# Reading the interface of a helical minibinder and PARP6

A tryptophan flanked by a histidine and a leucine marked this site on the catalytic domain of human PARP6, a mono-ADP-ribosyltransferase. A 76-residue minibinder laid its first and third helices across it and the surrounding surface. All structures and binding effects described here were computed, so however plausible they seem, they remain predictions.

Target sequence: EMTQGSYLEIKKQMDKLDPLAHPLLQWIISSNRSHIVKLPLSRLKFMHTSHQFLLLSSPPAKEARFRTAKKLYGSTFAFHGSHIENWHSILRNGLVNASYTKLQLHGAAYGKGIYLSPISSISFGYSGMGKGQHRMPSKDELVQRYNRMNTIPQTRSIQSRFLQSRNLNCIALCEVITSKDLQKHGNIWVCPVSDHVCTRFFFVYEDGQVGDANINTQDPKIQKEIM

Starting binder: SKSLEDLSEEELDALFDNVFHLLFALFMEGLMAIFDGDEDSEFFKFFGGDIDDFIIFFFNAYFNAQDFYEELKENR

Co-folded model of the target and the binder:
Amino acid sequence: EMTQGSYLEIKKQMDKLDPLAHPLLQWIISSNRSHIVKLPLSRLKFMHTSHQFLLLSSPPAKEARFRTAKKLYGSTFAFHGSHIENWHSILRNGLVNASYTKLQLHGAAYGKGIYLSPISSISFGYSGMGKGQHRMPSKDELVQRYNRMNTIPQTRSIQSRFLQSRNLNCIALCEVITSKDLQKHGNIWVCPVSDHVCTRFFFVYEDGQVGDANINTQDPKIQKEIM
Amino acid sequence: SKSLEDLSEEELDALFDNVFHLLFALFMEGLMAIFDGDEDSEFFKFFGGDIDDFIIFFFNAYFNAQDFYEELKENR
């Protein structure tokens, strides 16, 4: 087919639209601050992937607010899943901000907030592993469409080509404050306070990789291994 | 040059939207190169086909960009 979207083509168009963007990106990439580290498979073997990463810290102000709430109310762990096509939104907005868009308002089954689950298989379902984005009401589709939207066609073409041939899923293991604001609807949890969720680990699953479907973060054995 | 601190909130948001689009485009291009085994690509040459090193590099870039954006917004 015609020239597929590529970084070089996107950069050329972006240099015309916003000439500061590429130099700023280069400056950011040159920064050597480390936010994540690779963990060996043995660290959290129950996740059944070698692609394990520890997030060293949230931004300092958020970490301080989280710690204050944890002191008052305690915390626990829960999963959050995201399909690769949604990584753009996650990278841009962070887990907490993406759940609070106006588009999210109309698609959320149990109201506004960050959707989590203590059960890994439910979070895999939200990540779109073989099920598609339409398991939720059509408002979820609108949120995903907004998050994938951009004004440069080449970026959309790159996503389309990749999705045709690859299926990567990212599962986050988050620490969540157990205050009264945390809404538990069985194994679907909704946290409406963005400062009450911090990502601690994340895991990547390649095509053909299947993690254990029913890892439960409320199981004391699992909790001990996380700690 | 004009300081990033002089941008309006709307101008700052637009700039970082564009930065994140470029970052995501670069991320996807690299993913395709590594998964397809394109040994001639600069991504494959730099990372040696190691998906973990690739993920670390780009997620660090994302988190650095997000931290810088938040810092600029909080100082206003």
């Amino acid at each position: 087919e015609m020239t597929q979207g590529s970084y070089l083509e996107i950069k050329k168009q972006m240099d015309k639209l916003d000439p500061l963007a590429h130099p700023l990106l280069q400056w950011i990439i040159s920064s050597n601050r480390s936010h994540i580290v690779k963990l060996p498979l043995s660290r959290l073997k129950f996740m059944h992937t070698s692609h394990q990463f520890l997030l060293l810290s949230s931004p300092p102000a958020k970490e301080a607010r989280f710690r204050t709430a944890k002191k008052l109310y305690g915390s626990t762990f829960a999963f959050h899943g995201s399909h690769i096509e949604n990584w753009h939104s996650i990278l841009r907005n962070g887990l907490v901000n993406a759940s609070y868009t106006k588009l999210q308002l109309h698609g959320a089954a149990y109201g506004k907030g960050i959707y989590l689950s203590p059960i890994s298989s439910i979070s895999f379902g939200y990540s779109g592993m073989g099920k598609g984005q339409h398991r939720m009401p059509s408002k979820d589709e609108l949120v995903q469409r907004y998050n994938r939207m951009n004004t440069i066609p080449q970026t959309r073409s790159i996503q389309s080509r990749f999705l045709q041939s690859r299926n990567l899923n990212c599962i986050a293991l988050c620490e969540v404050i157990t205050s009264k604001d945390l809404q538990k609807h069985g194994n679907i949890w909704v946290c409406p306070v963005s400062d009450h969720v911090c990502t601690r680990f994340f895991f990547v699953y390649e095509d053909g990789q299947v993690g254990d479907a029913n890892i439960n973060t409320q199981d004391p054995k699992i909790q001990k291994e996380i700690m | 040059s004009k300081s990033l601190e002089d941008l309006s909130e709307e101008e700052l948001d637009a700039l970082f939207d564009n930065v994140f689009h470029l970052l995501f485009a670069l991320f996807m291009e690299g993913l395709m190169a590594i998964f397809d085994g394109d040994e001639d690509s600069e991504f494959f040459k730099f990372f040696g086909g190691d998906i973990d090193d690739f993920i670390i590099f780009f997620f660090n870039a994302y988190f650095n960009a997000q931290d810088f954006y938040e810092e600029l917004k909080e100082n206003r």

Each step applied three binder mutations together to the incumbent, the best design so far.

## The edges of the helix 3 contact

Step 1 was F24H+D52H+A65F. Binder Phe24 had touched target His88 and Gln159, and Ala65 target Ile28, while Asp52 had a salt bridge to target Lys38 and a hydrogen bond to His51. The set was predicted to diminish binding and was dropped. His24 retained target His88 and Phe65 reached Arg92. His52 kept the hydrogen bond but lost the salt bridge, a plausible cost.

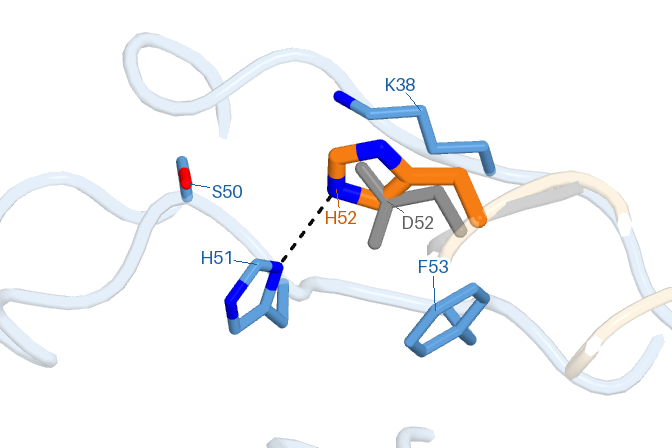
D52H beside target Lys38, His51 and Phe53, with the old side chain gray, the new one orange and target residues blue. These views use one predicted model apiece and draw its polar contacts as dashes; the discussion ignores those that don't recur across predictions.

Step 2 made F43S+F63I+F68Y. Phe43 had no lasting partner, Phe63 lay against target His35, Ile36 and Leu55, and Phe68 against target Leu24 and Trp27. Predicted to boost binding, this design became the incumbent. Ser43 stayed off the interface, Ile63 kept only His35, and Tyr68 kept both partners. A smaller residue at 63 may have fitted more easily, but the contacts did not explain the gain.

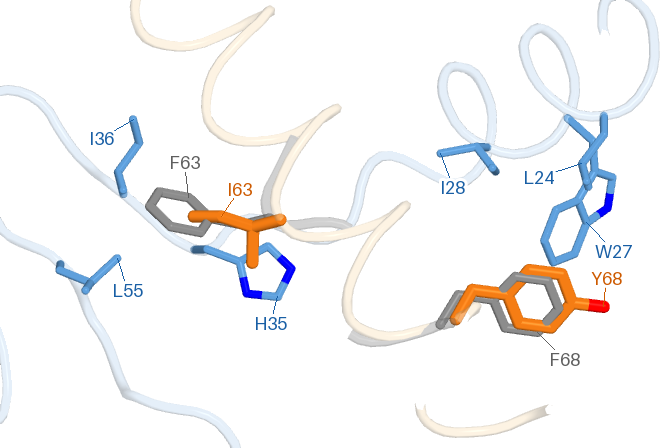
F63I and F68Y with target Leu24, Trp27, His35, Ile36 and Leu55.

## Helix 1 and the flanks of the site

In step 3, H21F+M28D+F35R, the old residues had touched target Ile152, Phe162 and Leu168, respectively. A slight boost in binding was predicted, and all three were carried forward. Phe21 settled among target Ile10, Met14, Thr155 and Ile158, a largely nonpolar patch suited to a phenyl ring. Asp28 hydrogen-bonded to target Ser165 and Arg35 paired with target Asp207, so any of the three could have helped.

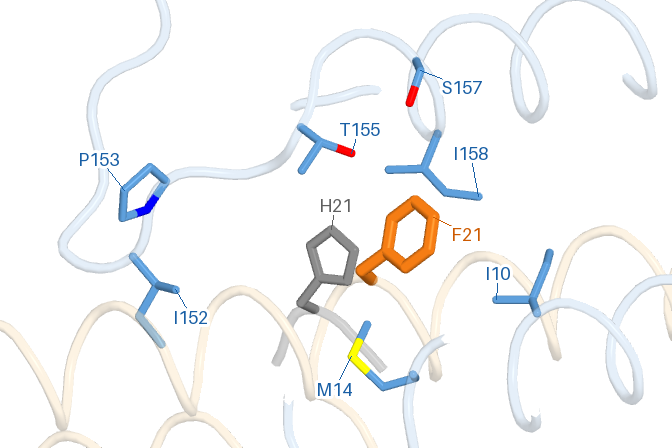
H21F among target Ile10, Met14, Ile152, Thr155 and Ile158.

Step 4 tried N18L+I55F+Y62M. Asn18 had hydrogen-bonded to target Asp18, Ile55 rested on target Phe53 and Val204, and Tyr62 on target His88. The prediction was diminished binding, so the incumbent stayed. Met62 kept His88, Leu18 lost the hydrogen bond, and Phe55 spread onto target His51 and Leu168. The binder shifted, perhaps to accommodate that ring.

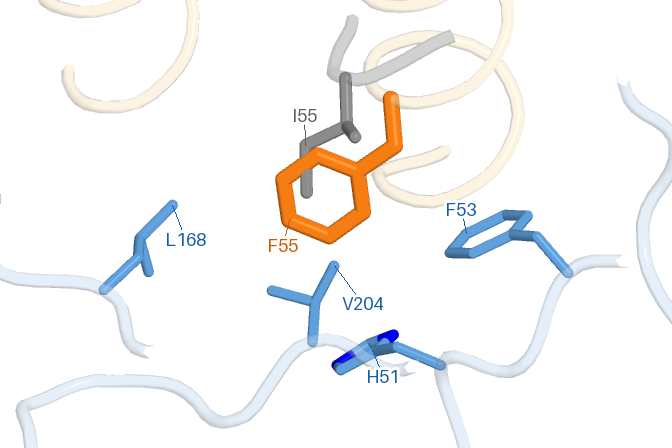
I55F with target His51, Phe53, Leu168 and Val204.

L15R+F27Q+D52T followed in step 5. Leu15 had nestled against target Leu20, Ala21 and Leu24, Phe27 grazed target Phe162, and Asp52 paired with target Lys38. These mutations were predicted to diminish binding. In an altered pose, Gln27 met target Ser160 and Arg15 bridged to target Asp18, which probably failed to repay the lost nonpolar packing at 15 and the lost charge at 52.

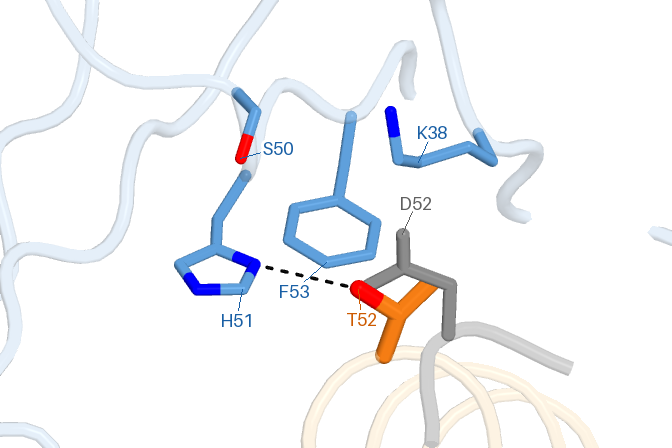
D52T beside target Lys38, His51 and Phe53.

Step 6 introduced D28I+I63G+Y68L. Asp28 had bonded to target Ser165, Ile63 touched target His35, and Tyr68 covered target Leu24 and Trp27. Predicted binding diminished. Ile28 traded the bond for contact with target Phe162, Leu68 moved toward target Ile28, and Gly63 hardly reached anything. Glycine, which offers no side chain and favors helices poorly, was a reasonable suspect.

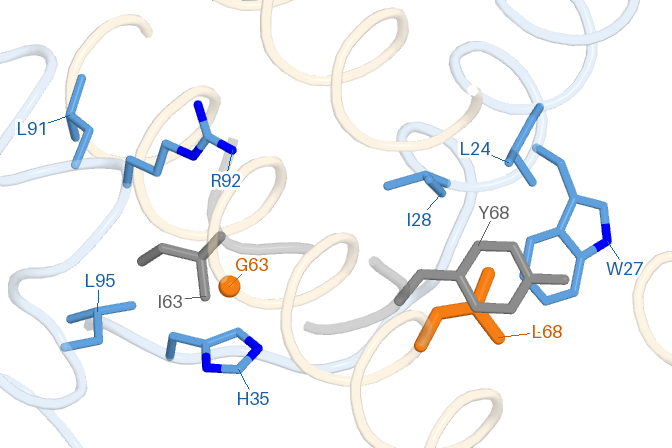
Y68L and I63G with target Leu24, Trp27, Ile28, His35 and Leu95.

Step 7 combined F21Y+Y68L+Y69K. Phe21 had occupied the patch around target Met14, Tyr68 lay on target Leu24 and Trp27, and Tyr69 had no regular partner. Binding was predicted to stay about level, and the incumbent remained. Tyr21 kept most of the patch, Leu68 touched target Trp27 and Ile28, and Lys69 found target Ile152. Leucine at 68 thus seemed tolerable, unless its companions masked a cost.

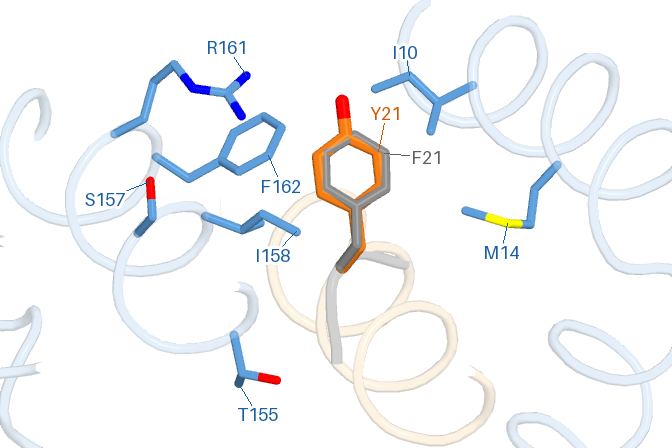
F21Y among target Ile10, Met14, Thr155, Ile158 and Phe162.

## The target backbone near His35 and the patch at Tyr7

Step 8 was E29Q+N60I+N64Q. Each old side chain had hydrogen-bonded to the target backbone: Glu29 at Tyr7, Asn60 at His35 and Ile36, and Asn64 at Arg33. The combination was predicted to diminish binding sharply. The binder moved, Gln29 bonded to target Ser6, and Gln64 to the backbone of target Asn32. Ile60 merely leaned on target Ser34. Its side chain cannot hydrogen-bond, so an anchor had probably gone.

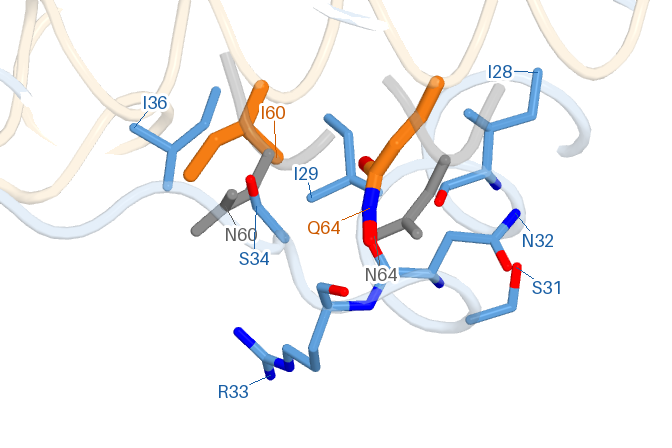
N64Q and N60I along target Asn32, Arg33, Ser34 and Ile36.

Step 9, A25Q+L26V+E29V, changed a cluster of residues that all touched target Tyr7. Diminished binding was again the prediction. The replacements still reached Tyr7, but Val29 could not make the backbone bond, and binder Leu22 lost that tyrosine as the pose changed. The longer Gln25 may also have crowded this corner.

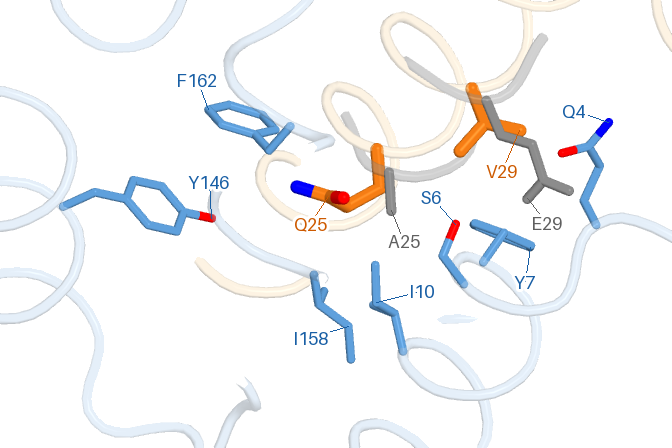
E29V and A25Q with target Gln4, Tyr7, Ile10 and Phe162.

Step 10 brought D40N+F59I+N60Y. Asp40 had brushed target Gln4, Phe59 sat among target Ile36, Trp87, Leu91 and Phe202, and Asn60 held the target backbone. Predicted binding was greatly diminished. In the displaced binder, Asn40 had no stable contact, Ile59 reached only target Cys170 and Phe202, and Tyr60 bonded to the backbone at target Asn32 instead. An underfilled pocket and the loss of Asn60's bonds were both likely causes.

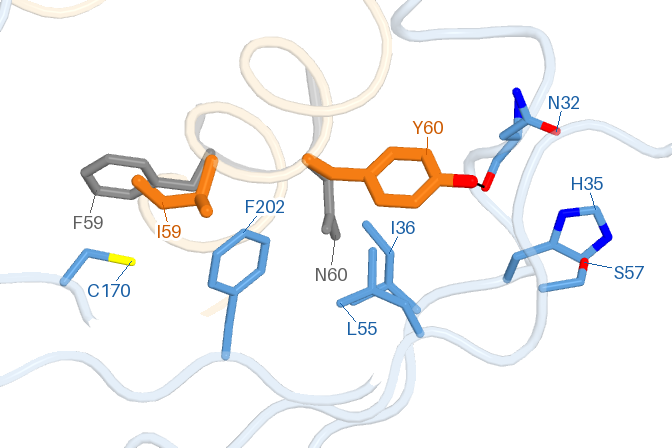
N60Y and F59I with target Asn32, Ile36, Cys170 and Phe202, the old binder overlaid on the new pose.

## The target surface from Met14 to Ile28

In step 11, N18D+L22I+I63D, Asn18 had bonded to target Asp18, Leu22 fitted among target Tyr7, Met14, Ala21 and His22, and Ile63 touched target His35. The mutations were predicted to diminish binding severely. The pose changed, with Ile22 now against target Ile10, Met14 and Leu25. Binder Asp18 and Asp63 gained salt bridges to target Arg145 and Arg92, respectively, but the former also sat near the target's own Asp18. Repulsion and disturbed packing probably outweighed the new pairs.

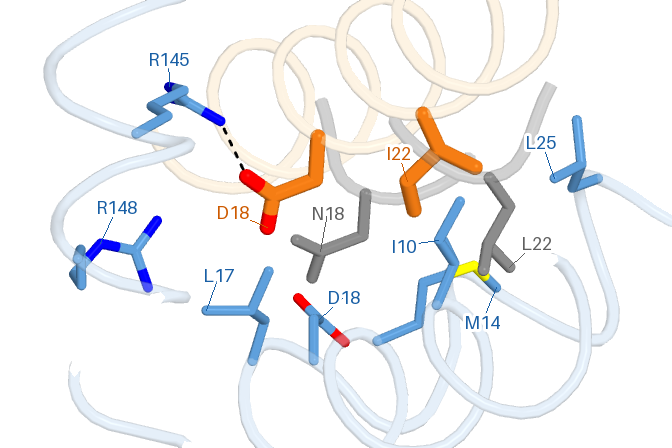
L22I and N18D with target Met14, Asp18, Leu25 and Arg145.

Step 12 made L15R+A61F+Y68W. Leu15 had covered target Leu20, Ala21 and Leu24, Ala61 skimmed target Ile28 and Ile29, and Tyr68 met target Leu24 and Trp27. Binding diminished steeply in the prediction. Arg15 again paired with target Asp18, Phe61 pressed on target Leu25 and Ile28, and Trp68 kept the old partners. So much added bulk along one target helix may have forced the accompanying shift.

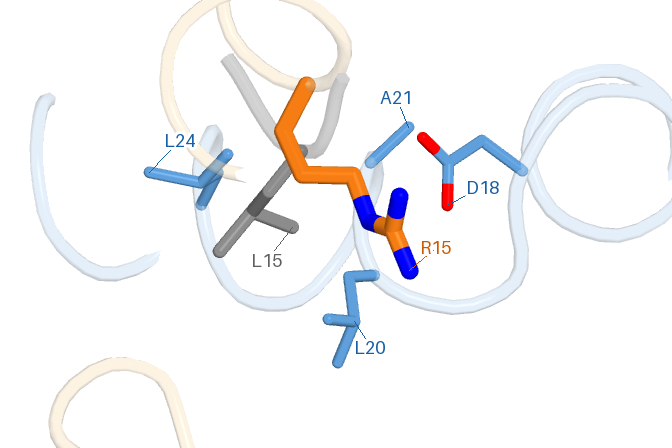
L15R beside target Asp18, Leu20, Ala21 and Leu24.

Step 13 tested A14I+V19W+Y62V. Ala14 had scarcely reached target Asp18, Val19 fitted against target Ala21, Leu24 and Leu25, and Tyr62 touched target His88. This set was predicted to diminish binding heavily. Ile14 had no lasting contact, Val62 added target Leu91 and Arg92, and Trp19 exchanged target Ala21 for Ile28. Tryptophan was probably too large for the valine's place, since the binder moved and its Asn18 lost target Asp18.

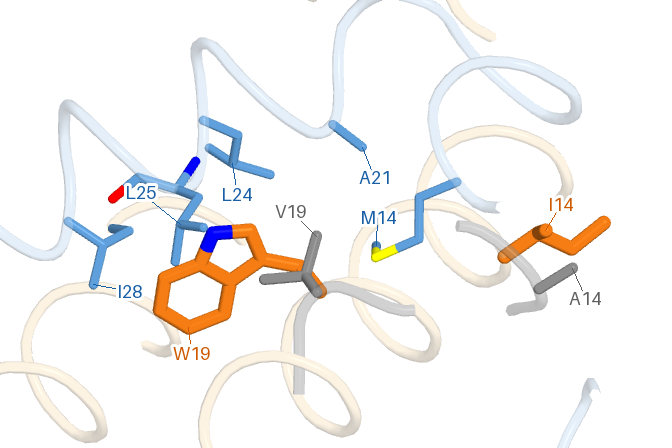
V19W and A14I with target Met14, Ala21, Leu24, Leu25 and Ile28.

Step 14, F16Q+L23H+Y62T, replaced residues lying on target Leu24, Leu25 and His88, respectively. Strongly diminished binding was predicted. Thr62 kept His88 in a shifted pose, but Gln16 left its leucine and His23 made only glancing contact. Polar side chains were presumably poor cover for the two target leucines.

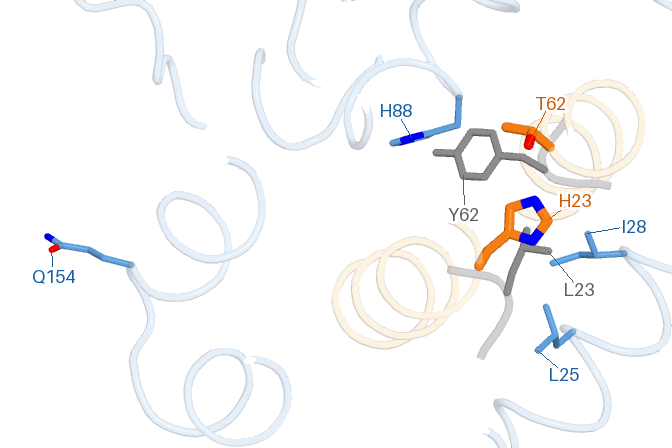
Y62T and L23H with target Leu25, Ile28 and His88.

## Around target Ile29 and Arg33

Step 15 was Y62T+I63T+N64Y. Tyr62 had touched target His88 and Ile63 target His35, while Asn64 bonded to target Arg33 and His35. Predicted binding was essentially unchanged, and the mutations were not kept. As the binder repositioned, Thr62 lost contact, Thr63 added target Arg92, and Tyr64 lay across target Trp27, Ile28, Ser31 and Arg33. That packing may have compensated for the missing hydrogen bonds.

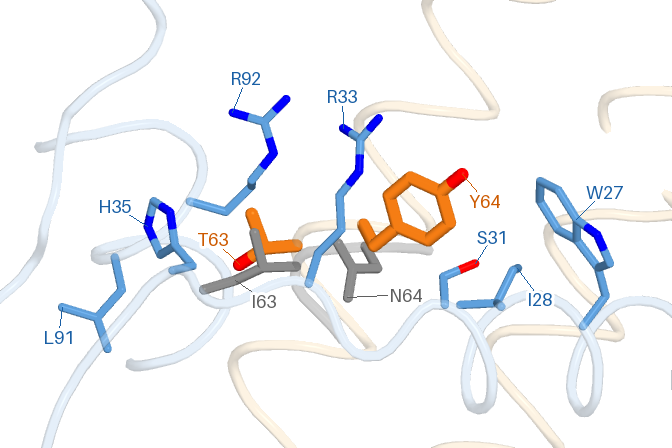
N64Y and I63T with target Trp27, Ile28, Arg33, His35 and Arg92.

Step 16 applied A14L+F46Y+A61N. Ala14 had grazed target Asp18, Ala61 did likewise with target Ile28 and Ile29, and Phe46, on helix 2, had no settled partner. The trio was predicted to boost binding slightly, giving a new incumbent. Leu14 remained peripheral, Tyr46 hydrogen-bonded to target Gln26, and both Tyr46 and Asn61 rested on target Ile29. These additions plausibly helped, although binder Arg35 lost its salt bridge.

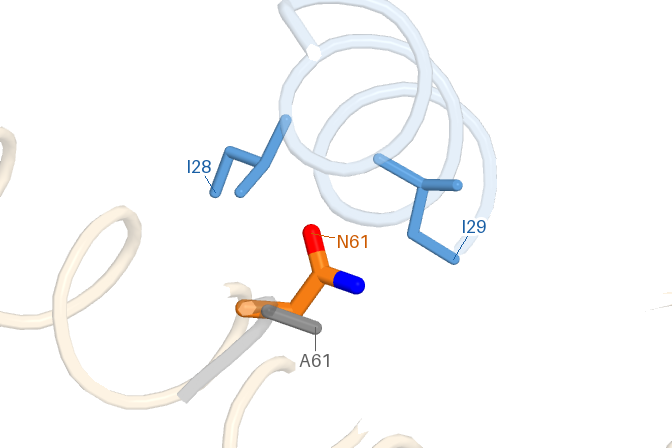
A61N next to target Ile28 and Ile29.

## The patches at target Asp18, Phe53 and His35

Step 17 tried N18L+F20R+I55F. Asn18 had bonded to target Asp18, Phe20 lacked a consistent contact, and Ile55 lay on target Phe53 and Val204. The design was set aside with a prediction of diminished binding. Arg20 only brushed target Met136, Leu18 lost the bond, and Phe55 again reached target His51 and Leu168 as the binder shifted. The echo of step 4 implicated N18L or I55F without separating them.

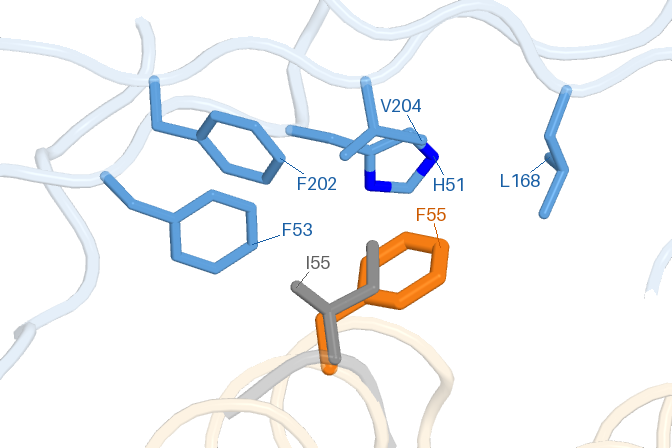
I55F among target His51, Phe53, Leu168, Phe202 and Val204.

In step 18, L14H+N18W+I55V, Leu14 had been just within reach of target Asp18, Asn18 bonded to it, and Ile55 touched target Phe53 and Val204. No appreciable change in binding was predicted, so the incumbent stood. In a different pose, His14 skimmed target Met149, Val55 kept both partners, and Trp18 spread over target Met14, Leu17, Tyr146 and Met149. Broad packing perhaps replaced the hydrogen bond.

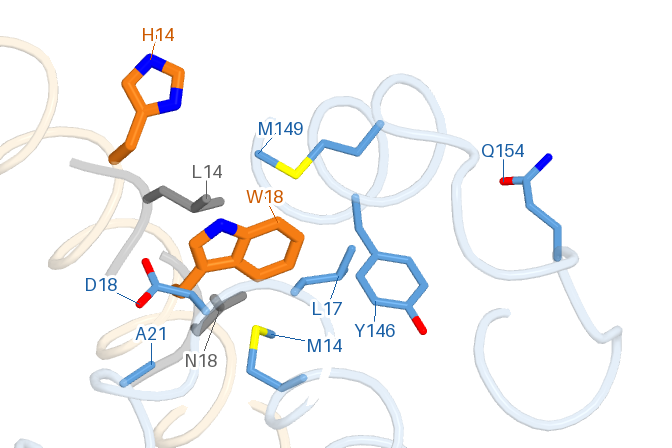
N18W and L14H with target Met14, Leu17, Asp18, Tyr146 and Met149.

Step 19 combined R35Y+I63G+N64R. Arg35 had no enduring partner, Ile63 touched target His35 and Leu95, and Asn64 bonded to target Arg33 and His35. The changes were predicted to diminish binding greatly and were discarded. Tyr35 bonded to target Glu206, and Arg64 to target Ser31 and the Arg33 backbone, but the bond to His35 disappeared and Gly63 made little contact. As in step 6, glycine may have undermined both packing and helix.

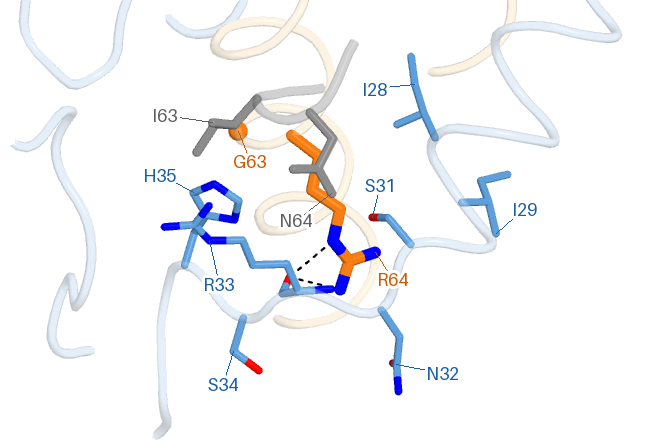
N64R and I63G with target Ser31, Asn32, Arg33 and His35.

## The whole interface

The best design came from step 16 and carried F43S+F63I+F68Y, H21F+M28D+F35R and A14L+F46Y+A61N. Together these were predicted to boost binding greatly over the start.

Final binder: SKSLEDLSEEELDLLFDNVFFLLFALFDEGLMAIRDGDEDSESFKYFGGDIDDFIIFFFNNYINAQDYYEELKENR

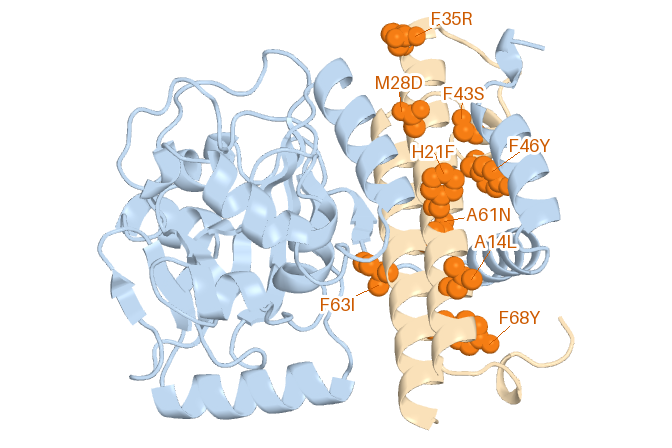
The final complex, with the target pale blue, the binder pale orange and side chains that differ from the start as orange spheres.

Because mutations always came in groups, each position's preference was an inference. On binder helix 1, the predictions favored a closely fitted nonpolar face: Leu15, Phe16, Val19, Leu22 and Leu23 against the target helix bearing Ala21, Leu24 and Leu25. They also favored an aromatic ring at 21, and a small residue at 25 with glutamate at 29 near target Tyr7.

On binder helix 3, they favored an acid at 52 facing target Lys38, a branched aliphatic residue at 55, phenylalanine at 59 beside target Trp87, and asparagine at 60 to hold the target backbone. Tyrosine at 46 added a hydrogen bond from helix 2. Asparagine suited binder positions 18 and 64, though a broadly packing aromatic appeared tolerable at either.

The predictions argued against extra bulk at binder positions 19 and 55, polar residues on the nonpolar face of helix 1, glycine at 63 and an acid facing target Asp18. New salt bridges repeatedly failed to rescue designs that had given up their close nonpolar fit.